# A nanobody on a DUF1877 family protein: a walk through the changes

Our target was a DUF1877 family protein from Listeriaceae; DUF stands for "domain of unknown function". The sequence may be one domain of a longer protein. The binder was a nanobody of 123 residues, numbered here simply in order along the chain, not by an antibody scheme.

Target sequence: MGLHGYYYYIDEPGMREIKAGDESVFTLPMLLSLDEYWEIIHYIFCGKTKNGKTPWGYIVPLKIENEIRDSLATVYFIYPEQVRMAKDALFSITEEEFVATYSFKELKKAGLYGINWRTKKDKLEKELRINFQALRTFFNKVAQSDDCIIFYVV

Starting nanobody: QVQLVESGGGLVQAGGSLRLSCAASGADFTIAMTTWFRQAPGKEREFVAAVFWASGRTTYLPSVKGRFTISRDNAKNTVYLQMSSLKPEDTAVYYCGGRARPGRDSRIVYLYWGQGTQVTVSS

Structure prediction before any mutation:
């Protein structure tokens, strides 16, 4: 259980360098960590573990169309317009609405990364609340500029 | 709040070996990633190797792959860089960088730097 999801933001010229292979994403700053909760959060927003529908699928952007090839990690990017869409989605619901969206029983049955037979309901809810607020703050900051977001699982 | 201290640098002949250490200290932090960088006089800082603490995955600069090994000791909050088959072009000040989040309830990751340790490889 060692895979964590991390975020960084970068302007479009920097994104082009990473996509071209001129600069490794792993040498860039790391600004936000979801810990092991990245797949669970995508599932809560989207009802599936990958390729969630727009705009919800851009929040934890596990989408094949946004994937960057890298030998060491699964890496995703979203463009400024997608960042703004994700920010608006995050701000369209409250923290209480977010935690009301899922059932703990469903999450445990779904076979999600980061949840197992030892996972406690109250601890998971606390972690999800922390991650939700962190996502709102991060996306709101980045959406105020024309920056891209990089997300990667390693 | 988080402090990183490098050690293990020195003078060594080409073909030799050194082990660098990066010890992390402080209260109430979680390290996500430790990275070794190096900087030679007149050159830009260069990525050397990294380890992700949660997964244990590592990555290396191509020119050092096979010669350098990064590892961690969880009990000591210490990351090592084992350098073998050293070449004069490996001469640089080596810095460890730690990407860590302070506190248990924070998700914001900050970058912390050590002071650097000199590695000199003579021919």
């Amino acid at each position: 259980m060692g895979l964590h999801g991390y975020y960084y933001y970068i302007d479009e010229p920097g994104m082009r360098e990473i996509k071209a292979g001129d600069e490794s994403v792993f040498t860039l700053p790391m600004l936000l960590s979801l810990d092991e909760y990245w797949e669970i959060i995508h599932y809560i927003f989207c009802g599936k573990t990958k390729n969630g529908k727009t705009p919800w699928g851009y929040i934890v952007p596990l989408k094949i169309e946004n994937e960057i090839r890298d030998s060491l990690a699964t890496v995703y990017f979203i463009y400024p317009e997608q960042v703004r869409m994700a920010k608006d989605a995050l701000f369209s619901i409250t923290e209480e609405e977010f935690v009301a969206t899922y059932s703990f029983k469903e999450l445990k049955k779904a076979g999600l990364y980061g949840i197992n037979w030892r996972t406690k309901k109250d601890k998971l809810e606390k972690e999800l609340r922390i991650n939700f607020q962190a996502l709102r703050t991060f996306f709101n900051k980045v959406a105020q500029s024309d920056d891209c977001i990089i997300f990667y699982v390693v | 709040q988080v402090q990183l201290v490098e050690s293990g640098g020195g003078l060594v002949q080409a073909g030799g070996s050194l082990r660098l250490s990066c010890a992390a200290s402080g209260a109430d932090f979680t390290i996500a990633m430790t990275t070794w960088f190096r900087q030679a006089p007149g050159k830009e800082r260069e990525f050397v190797a990294a380890v992700f603490w949660a997964s244990g995955r590592t990555t290396y600069l191509p020119s050092v792959k096979g010669r350098f090994t990064i590892s961690r000791d969880n009990a000591k909050n210490t990351v090592y860089l084992q350098m073998s088959s050293l070449k004069p072009e490996d001469t640089a000040v080596y810095y460890c960088g730690g990407r860590a989040r302070p506190g248990r309830d924070s998700r914001i990751v900050y970058l912390y730097w050590g002071q650097g340790t000199q590695v000199t490889v003579s021919s």

Everything that follows, structures and binding outcomes alike, was estimated by computer; none of it has been measured.

The site on the target was mixed. One part was greasy, with Y6, F26, M30, L31, L32, Y152 and V154. Another carried charge: D35 and E127 were acidic, K126 basic. In the starting model, the nanobody's F52, in CDR2, sat among Y6, F26, M30, Y152 and V154. From CDR3, R101 formed a salt bridge with D35, D105 formed one with K126, and R107 reached both D35 and E127. That design was our first current lead, and each step was compared with the current lead of its moment.

1. Step 1 combined three changes, S55Y in CDR2 with D105L and V109A in CDR3. The trio was predicted to bind much more weakly, so the current lead stayed. In the lead, S55 made a backbone-to-backbone hydrogen bond with the target's G2, D105 paired with K126 and touched I130, and V109 lay against M30, L31 and L32. The model could not place the variant reliably, so no new contacts can be read. Leucine has no charge to offer K126, which may have contributed, but the three changes were never separated.

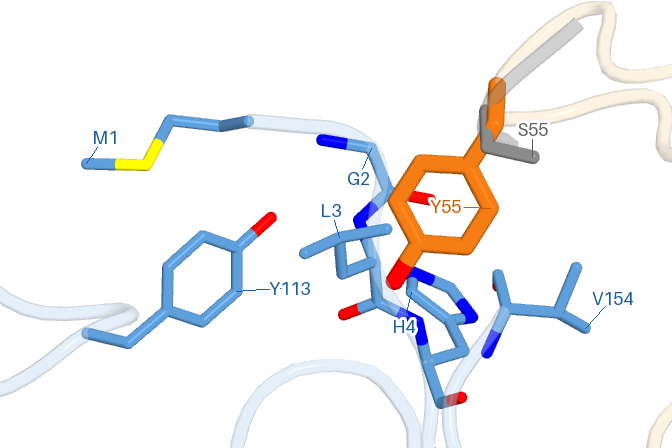
Close-up of S55Y laid onto the earlier design's pose, with the old side chain gray, the new one orange and target residues M1, G2, L3, H4, Y113 and V154 blue. Dashes in these pictures mark polar contacts in a single prediction; the description keeps to bonds found in a majority of the models.

2. Step 2 stayed in CDR2 with F52V, A54V and S55R. The modelled interface deteriorated, and the current lead was kept. F52 had been touching five target residues, A54 had rested on H4, and S55 had held G2 through its backbone. Again the variant had no trustworthy placement. Valine is smaller than phenylalanine and has no aromatic ring, so a poorer fill of the greasy pocket is a plausible part of the loss, though the other two changes may share it.

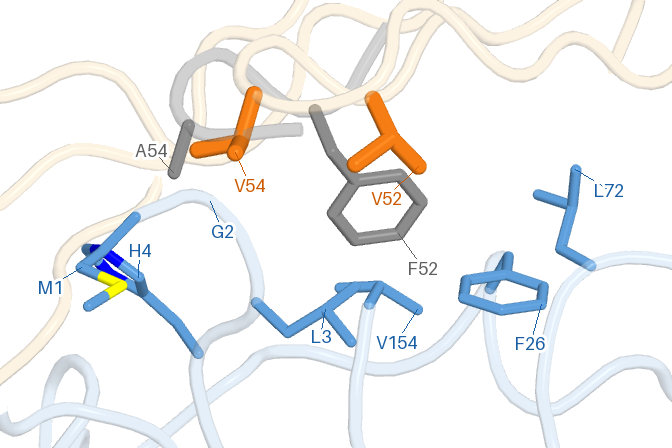
Close-up of F52V and A54V, with target residues M1, G2, L3, H4, F26, L72 and V154.

3. Step 3 joined F52I and S55N in CDR2 to R107I in CDR3. Together they were predicted to be severely harmful, and the current lead did not move. The arginine at 107 had been the busiest residue in the interface, with salt bridges to D35 and E127, a hydrogen bond to N131, and contacts with S33, I130 and A134. Isoleucine carries no charge and could not replace those salt bridges, which probably mattered. With no dependable pose and three changes at once, the shares cannot be divided.

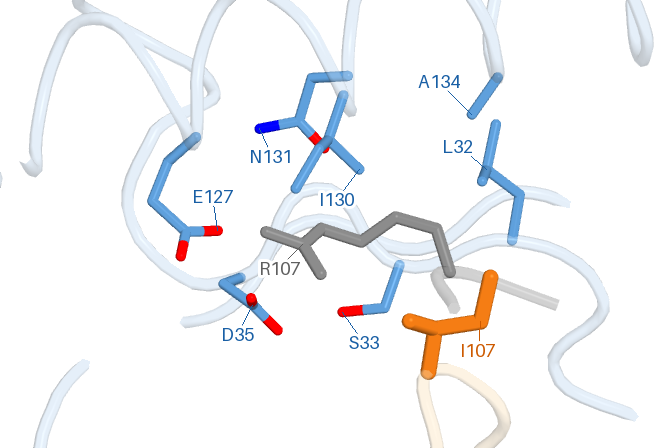
Close-up of R107I, with target residues L32, S33, D35, E127, I130, N131 and A134.

4. Step 4 made two changes in CDR3, R101Y and R107Y. The pair was predicted to bind far more weakly than the current lead, which therefore remained. Both arginines had faced acid: R101 paired with D35, and R107 with D35 and E127. Tyrosine is polar and aromatic but uncharged, so the likely cost was the loss of positive charge beside those acids. The pose was too uncertain to show what the tyrosines did instead.

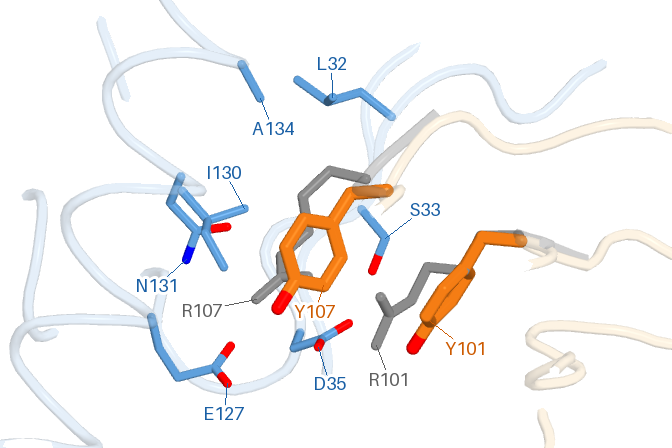
Close-up of R107Y and R101Y laid onto the earlier design's pose, with target residues L32, S33, D35, E127, I130, N131 and A134.

5. Step 5 paired F52Y in CDR2 with S106N in CDR3. This design was predicted to bind more tightly, and it became the current lead, carrying both changes forward. Y52 kept its contact with F26, M30 and V154 but no longer touched Y6 or Y152. Nearby, F47 and T59 now met F26. There were losses too: R99 gave up its hydrogen bond to the backbone of T27, and R107 its salt bridge with D35. Residue 106 had no steady target contact before or after. On balance the contacts do not clearly explain the gain, and the two changes were not tested apart.

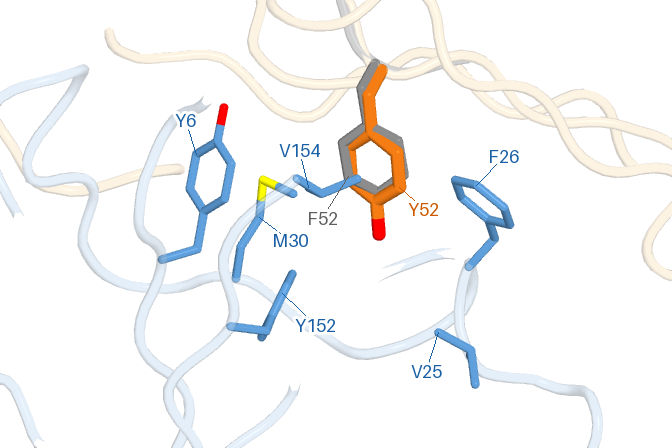
Close-up of F52Y, with target residues Y6, V25, F26, M30, Y152 and V154.

6. Step 6 offered A54T and T58Y, both in CDR2. The modelled interface deteriorated badly, and the current lead held. A54 had been resting against H4, while T58 had only a marginal contact with L72. Both replacements are bulkier, and crowding is one possible reason, but the variant was not placed with confidence and the model cannot confirm it.

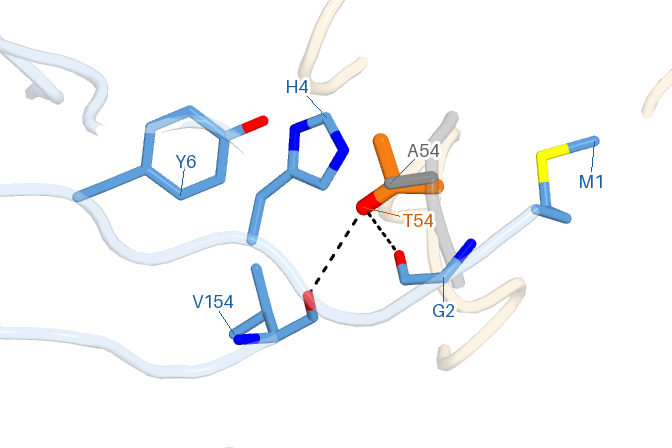
Close-up of A54T, with target residues M1, G2, H4, Y6 and V154.

7. Step 7 made three changes, R57V and T59V in CDR2 and R99M in CDR3. The set was predicted to be helpful, and all three went into a new current lead. R57 had hydrogen-bonded to the backbone of S71 and L72; V57 gave that up and rested on L72 and V154. V59 kept F26 but let go of L72, and M99 touched P29 as well as M30. Y52 now contacted Y6 and formed a hydrogen bond with Y152. A few contacts from A32, M33 and F47 were lost. Less polar side chains probably suited this greasy area better, though the step alone does not say which change did the work.

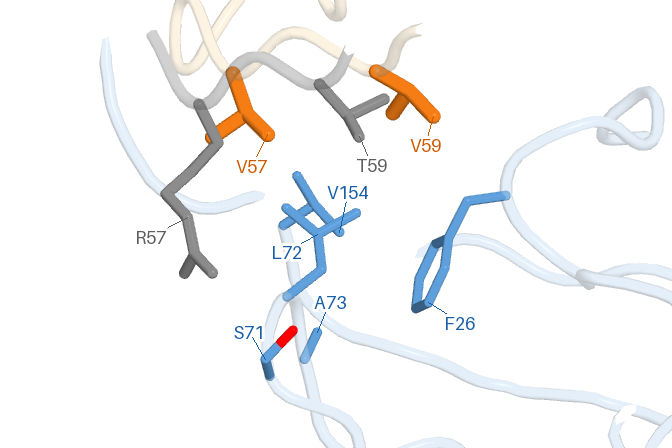
Close-up of R57V and T59V, with target residues F26, S71, L72, A73 and V154.

8. Step 8 was a single change, Y52L in CDR2. It was predicted to bind much more weakly, so Y52 stayed in the current lead. The tyrosine had touched Y6, M30, Y152 and V154 and hydrogen-bonded to Y152. Leucine still reached M30 and V154 and added F26, but lost both tyrosines and the hydrogen bond. It has neither an aromatic ring nor a polar group, which likely accounts for much of the drop. A backbone hydrogen bond between A54 and G2 also disappeared.

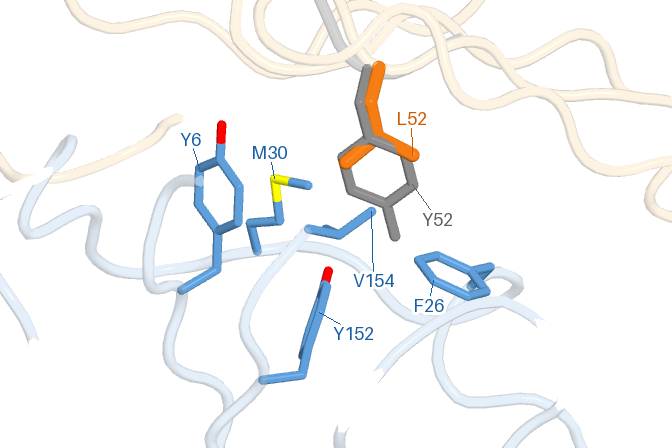
Close-up of Y52L, with target residues Y6, F26, M30, Y152 and V154.

9. Step 9 put together A54Y in CDR2 and R107V in CDR3. The outcome was a modelled interface far worse than that of the current lead, which was retained. Y54 kept the contacts A54 had made, a backbone hydrogen bond with G2 and packing against H4. At 107 the picture changed sharply: the salt bridges to D35 and E127 went, along with the hydrogen bonds to S33 and N131, leaving valine against L32 and A134. The lost charge is the likeliest reason, although A54Y was not tested alone.

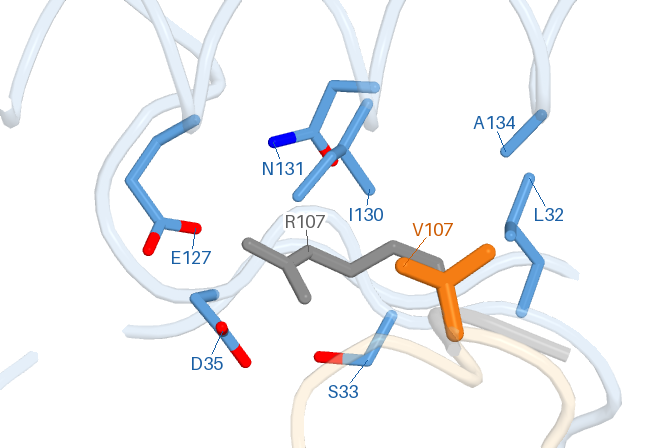
Close-up of R107V, with target residues L32, S33, D35, E127, I130, N131 and A134.

10. Step 10 tried one change, D105F in CDR3. It was predicted to be harmful, and D105 remained in the current lead. The aspartate had formed a salt bridge with K126 and touched I130. Phenylalanine kept the I130 contact but, being uncharged, had nothing to pair with the lysine. That missing charge pair is the simplest explanation.

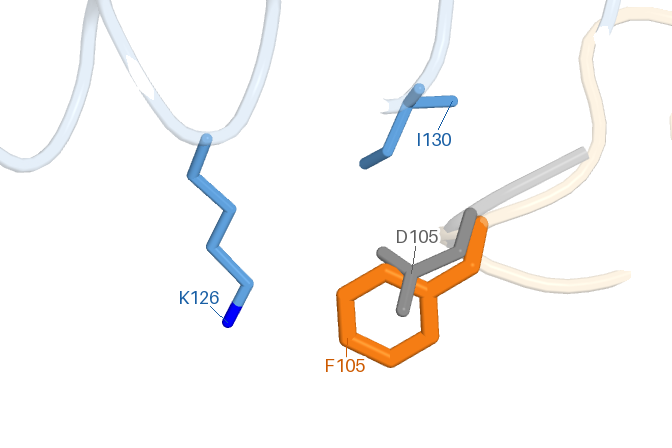
Close-up of D105F, with target residues K126 and I130.

11. Step 11 carried V57T in CDR2 plus R101G and I108K in CDR3. The three were predicted to weaken binding greatly, and the current lead went on unchanged. V57 had lain on L72 and V154, R101 had paired with D35, and I108 had only grazed L31 and L32. Glycine has no side chain with which to hold D35, a probable part of the damage. The pose was unreliable, so the contributions of T57 and K108 stay open.

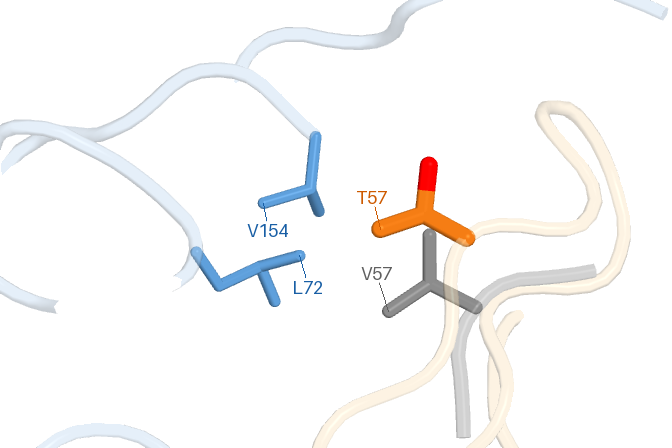
Close-up of V57T, with target residues L72 and V154.

12. Step 12 combined Y52W in CDR2 with R101V and D105E in CDR3. The modelled interface deteriorated, and none of the three was kept. W52 met Y6, F26 and V154 but lost M30, Y152 and the hydrogen bond. V101 no longer paired with D35, and R107's salt bridge to D35 vanished too. E105 has the same charge as aspartate, yet in this model its longer side chain made no salt bridge with K126. Fewer charge pairs probably hurt, but the blame cannot be assigned to one change.

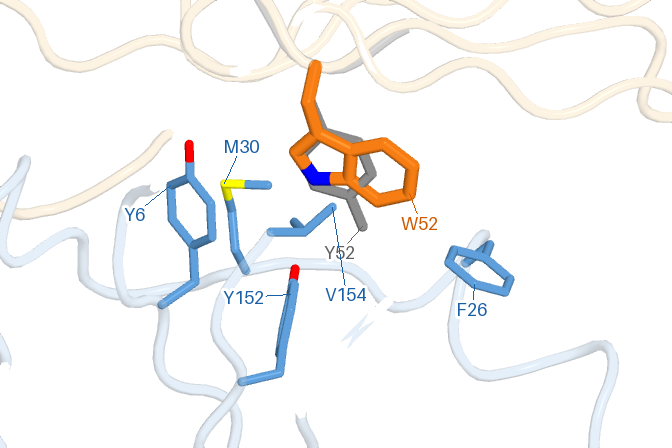
Close-up of Y52W, with target residues Y6, F26, M30, Y152 and V154.

13. Step 13 was I108F alone, in CDR3. It was predicted to bind more tightly, and F108 entered the current lead. Isoleucine had made only slight contact with L31 and L32. Phenylalanine settled against L32, A134, T137 and F138. Its larger aromatic surface likely covers more of this mostly greasy patch. R107 lost its packing against D35, but kept the salt bridge.

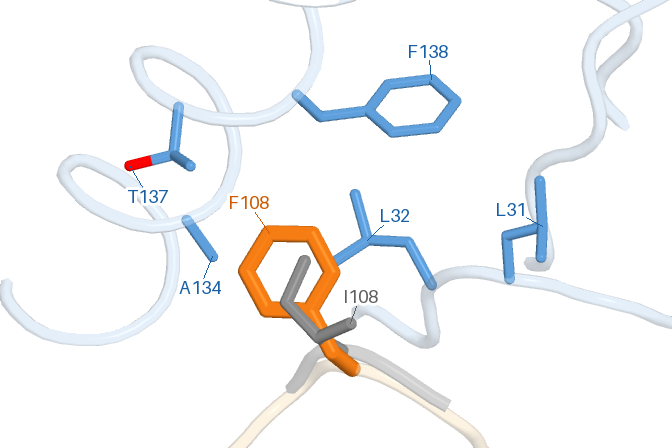
Close-up of I108F, with target residues L31, L32, A134, T137 and F138.

14. Step 14 tested V59T by itself, in CDR2. It was predicted to bind more weakly, so the current lead kept its valine. V59 had rested on F26; T59 touched L72 instead. The two side chains are similar in size, so threonine's polarity beside a greasy site is the likely drawback. This also isolated one part of step 7, supporting valine at 59.

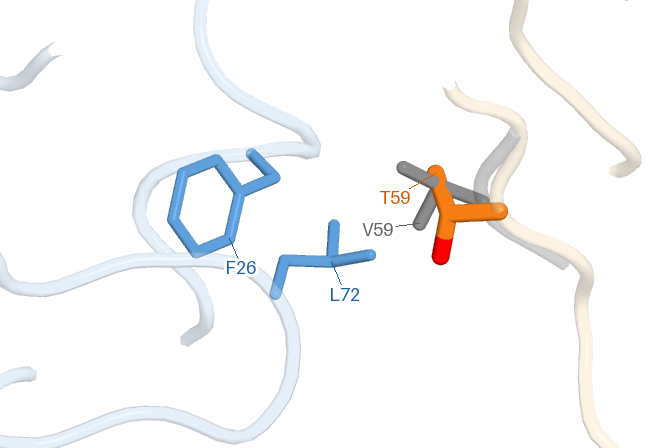
Close-up of V59T, with target residues F26 and L72.

15. Step 15 changed A32L in CDR1 and M99D in CDR3. The pair was predicted to be very harmful, and the current lead survived intact. A32 had touched M30, and M99 had covered P29 and M30. Aspartate places a negative charge where a greasy side chain had been, a reasonable suspect. Leucine at 32 cannot be cleared, however, and the pose was too uncertain to help.

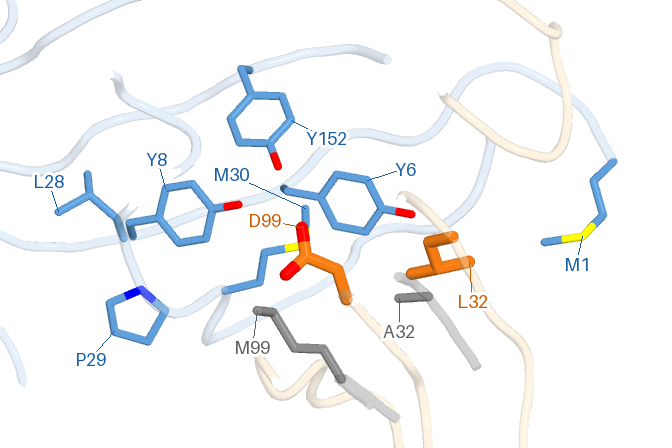
Close-up of M99D and A32L, with target residues M1, Y6, Y8, L28, P29, M30 and Y152.

16. Step 16 brought Y52L in CDR2 together with R101F and D105N in CDR3. The modelled interface was far poorer, and the current lead stayed put. Y52 had held its hydrogen bond to Y152, R101 its salt bridge with D35, and D105 its salt bridge with K126. None of the replacements is charged, so both salt bridges were out of reach, which fits the loss. No reliable pose was available to show more.

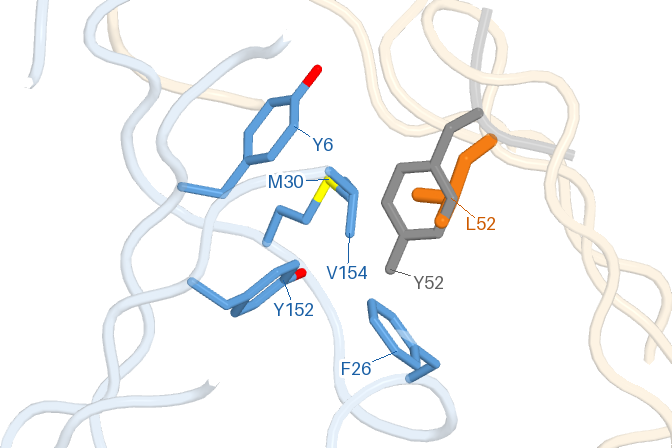
Close-up of Y52L, with target residues Y6, F26, M30, Y152 and V154.

The best design overall was therefore the one from step 13, predicted to bind far more tightly than the starting nanobody. It carried F52Y, R57V, T59V, R99M, S106N and I108F.

Final nanobody: QVQLVESGGGLVQAGGSLRLSCAASGADFTIAMTTWFRQAPGKEREFVAAVYWASGVTVYLPSVKGRFTISRDNAKNTVYLQMSSLKPEDTAVYYCGGMARPGRDNRFVYLYWGQGTQVTVSS

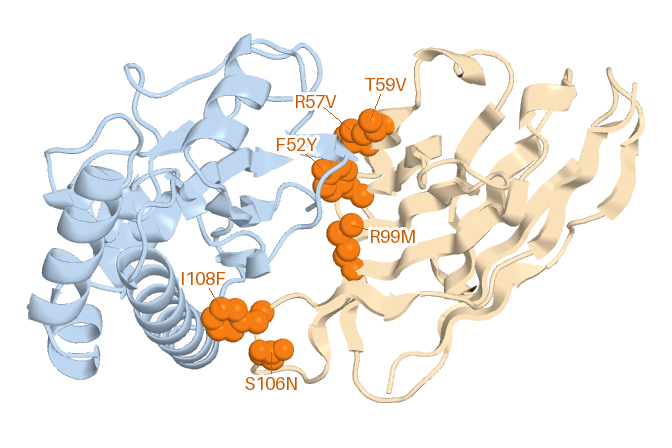
The whole final complex, with the target pale blue, the binder pale orange and the side chains that differ from the start shown as orange spheres.

So what does this target want from a binder? For the greasy pocket around Y6, M30, Y152 and V154, the predictions favor tyrosine at 52. Leucine alone was much worse there, valine and isoleucine fell in losing combinations, and so did tryptophan. Around F26 and L72, they favor valine at 59, where threonine lost on its own, and, less certainly, valine at 57. Methionine at 99 suits P29 and M30, though it was only tested in company.

At the charged end, the predictions favor arginine at 107 and 101, facing D35 and E127, and aspartate at 105, facing K126. Every uncharged replacement at these positions sat in a losing design, but only D105F was tested alone. Matching the charge may not be enough, since glutamate at 105 also lost, in mixed company. Next door, phenylalanine at 108 is well supported against L32, A134, T137 and F138.

What to avoid, on these predictions, is trading the charged residues for neutral ones, or putting polar or charged groups in the greasy contacts without a partner. Alanine at 32 and 54 and serine at 55 are best left alone for now: every replacement lost, but always alongside other changes, so that advice is cautious.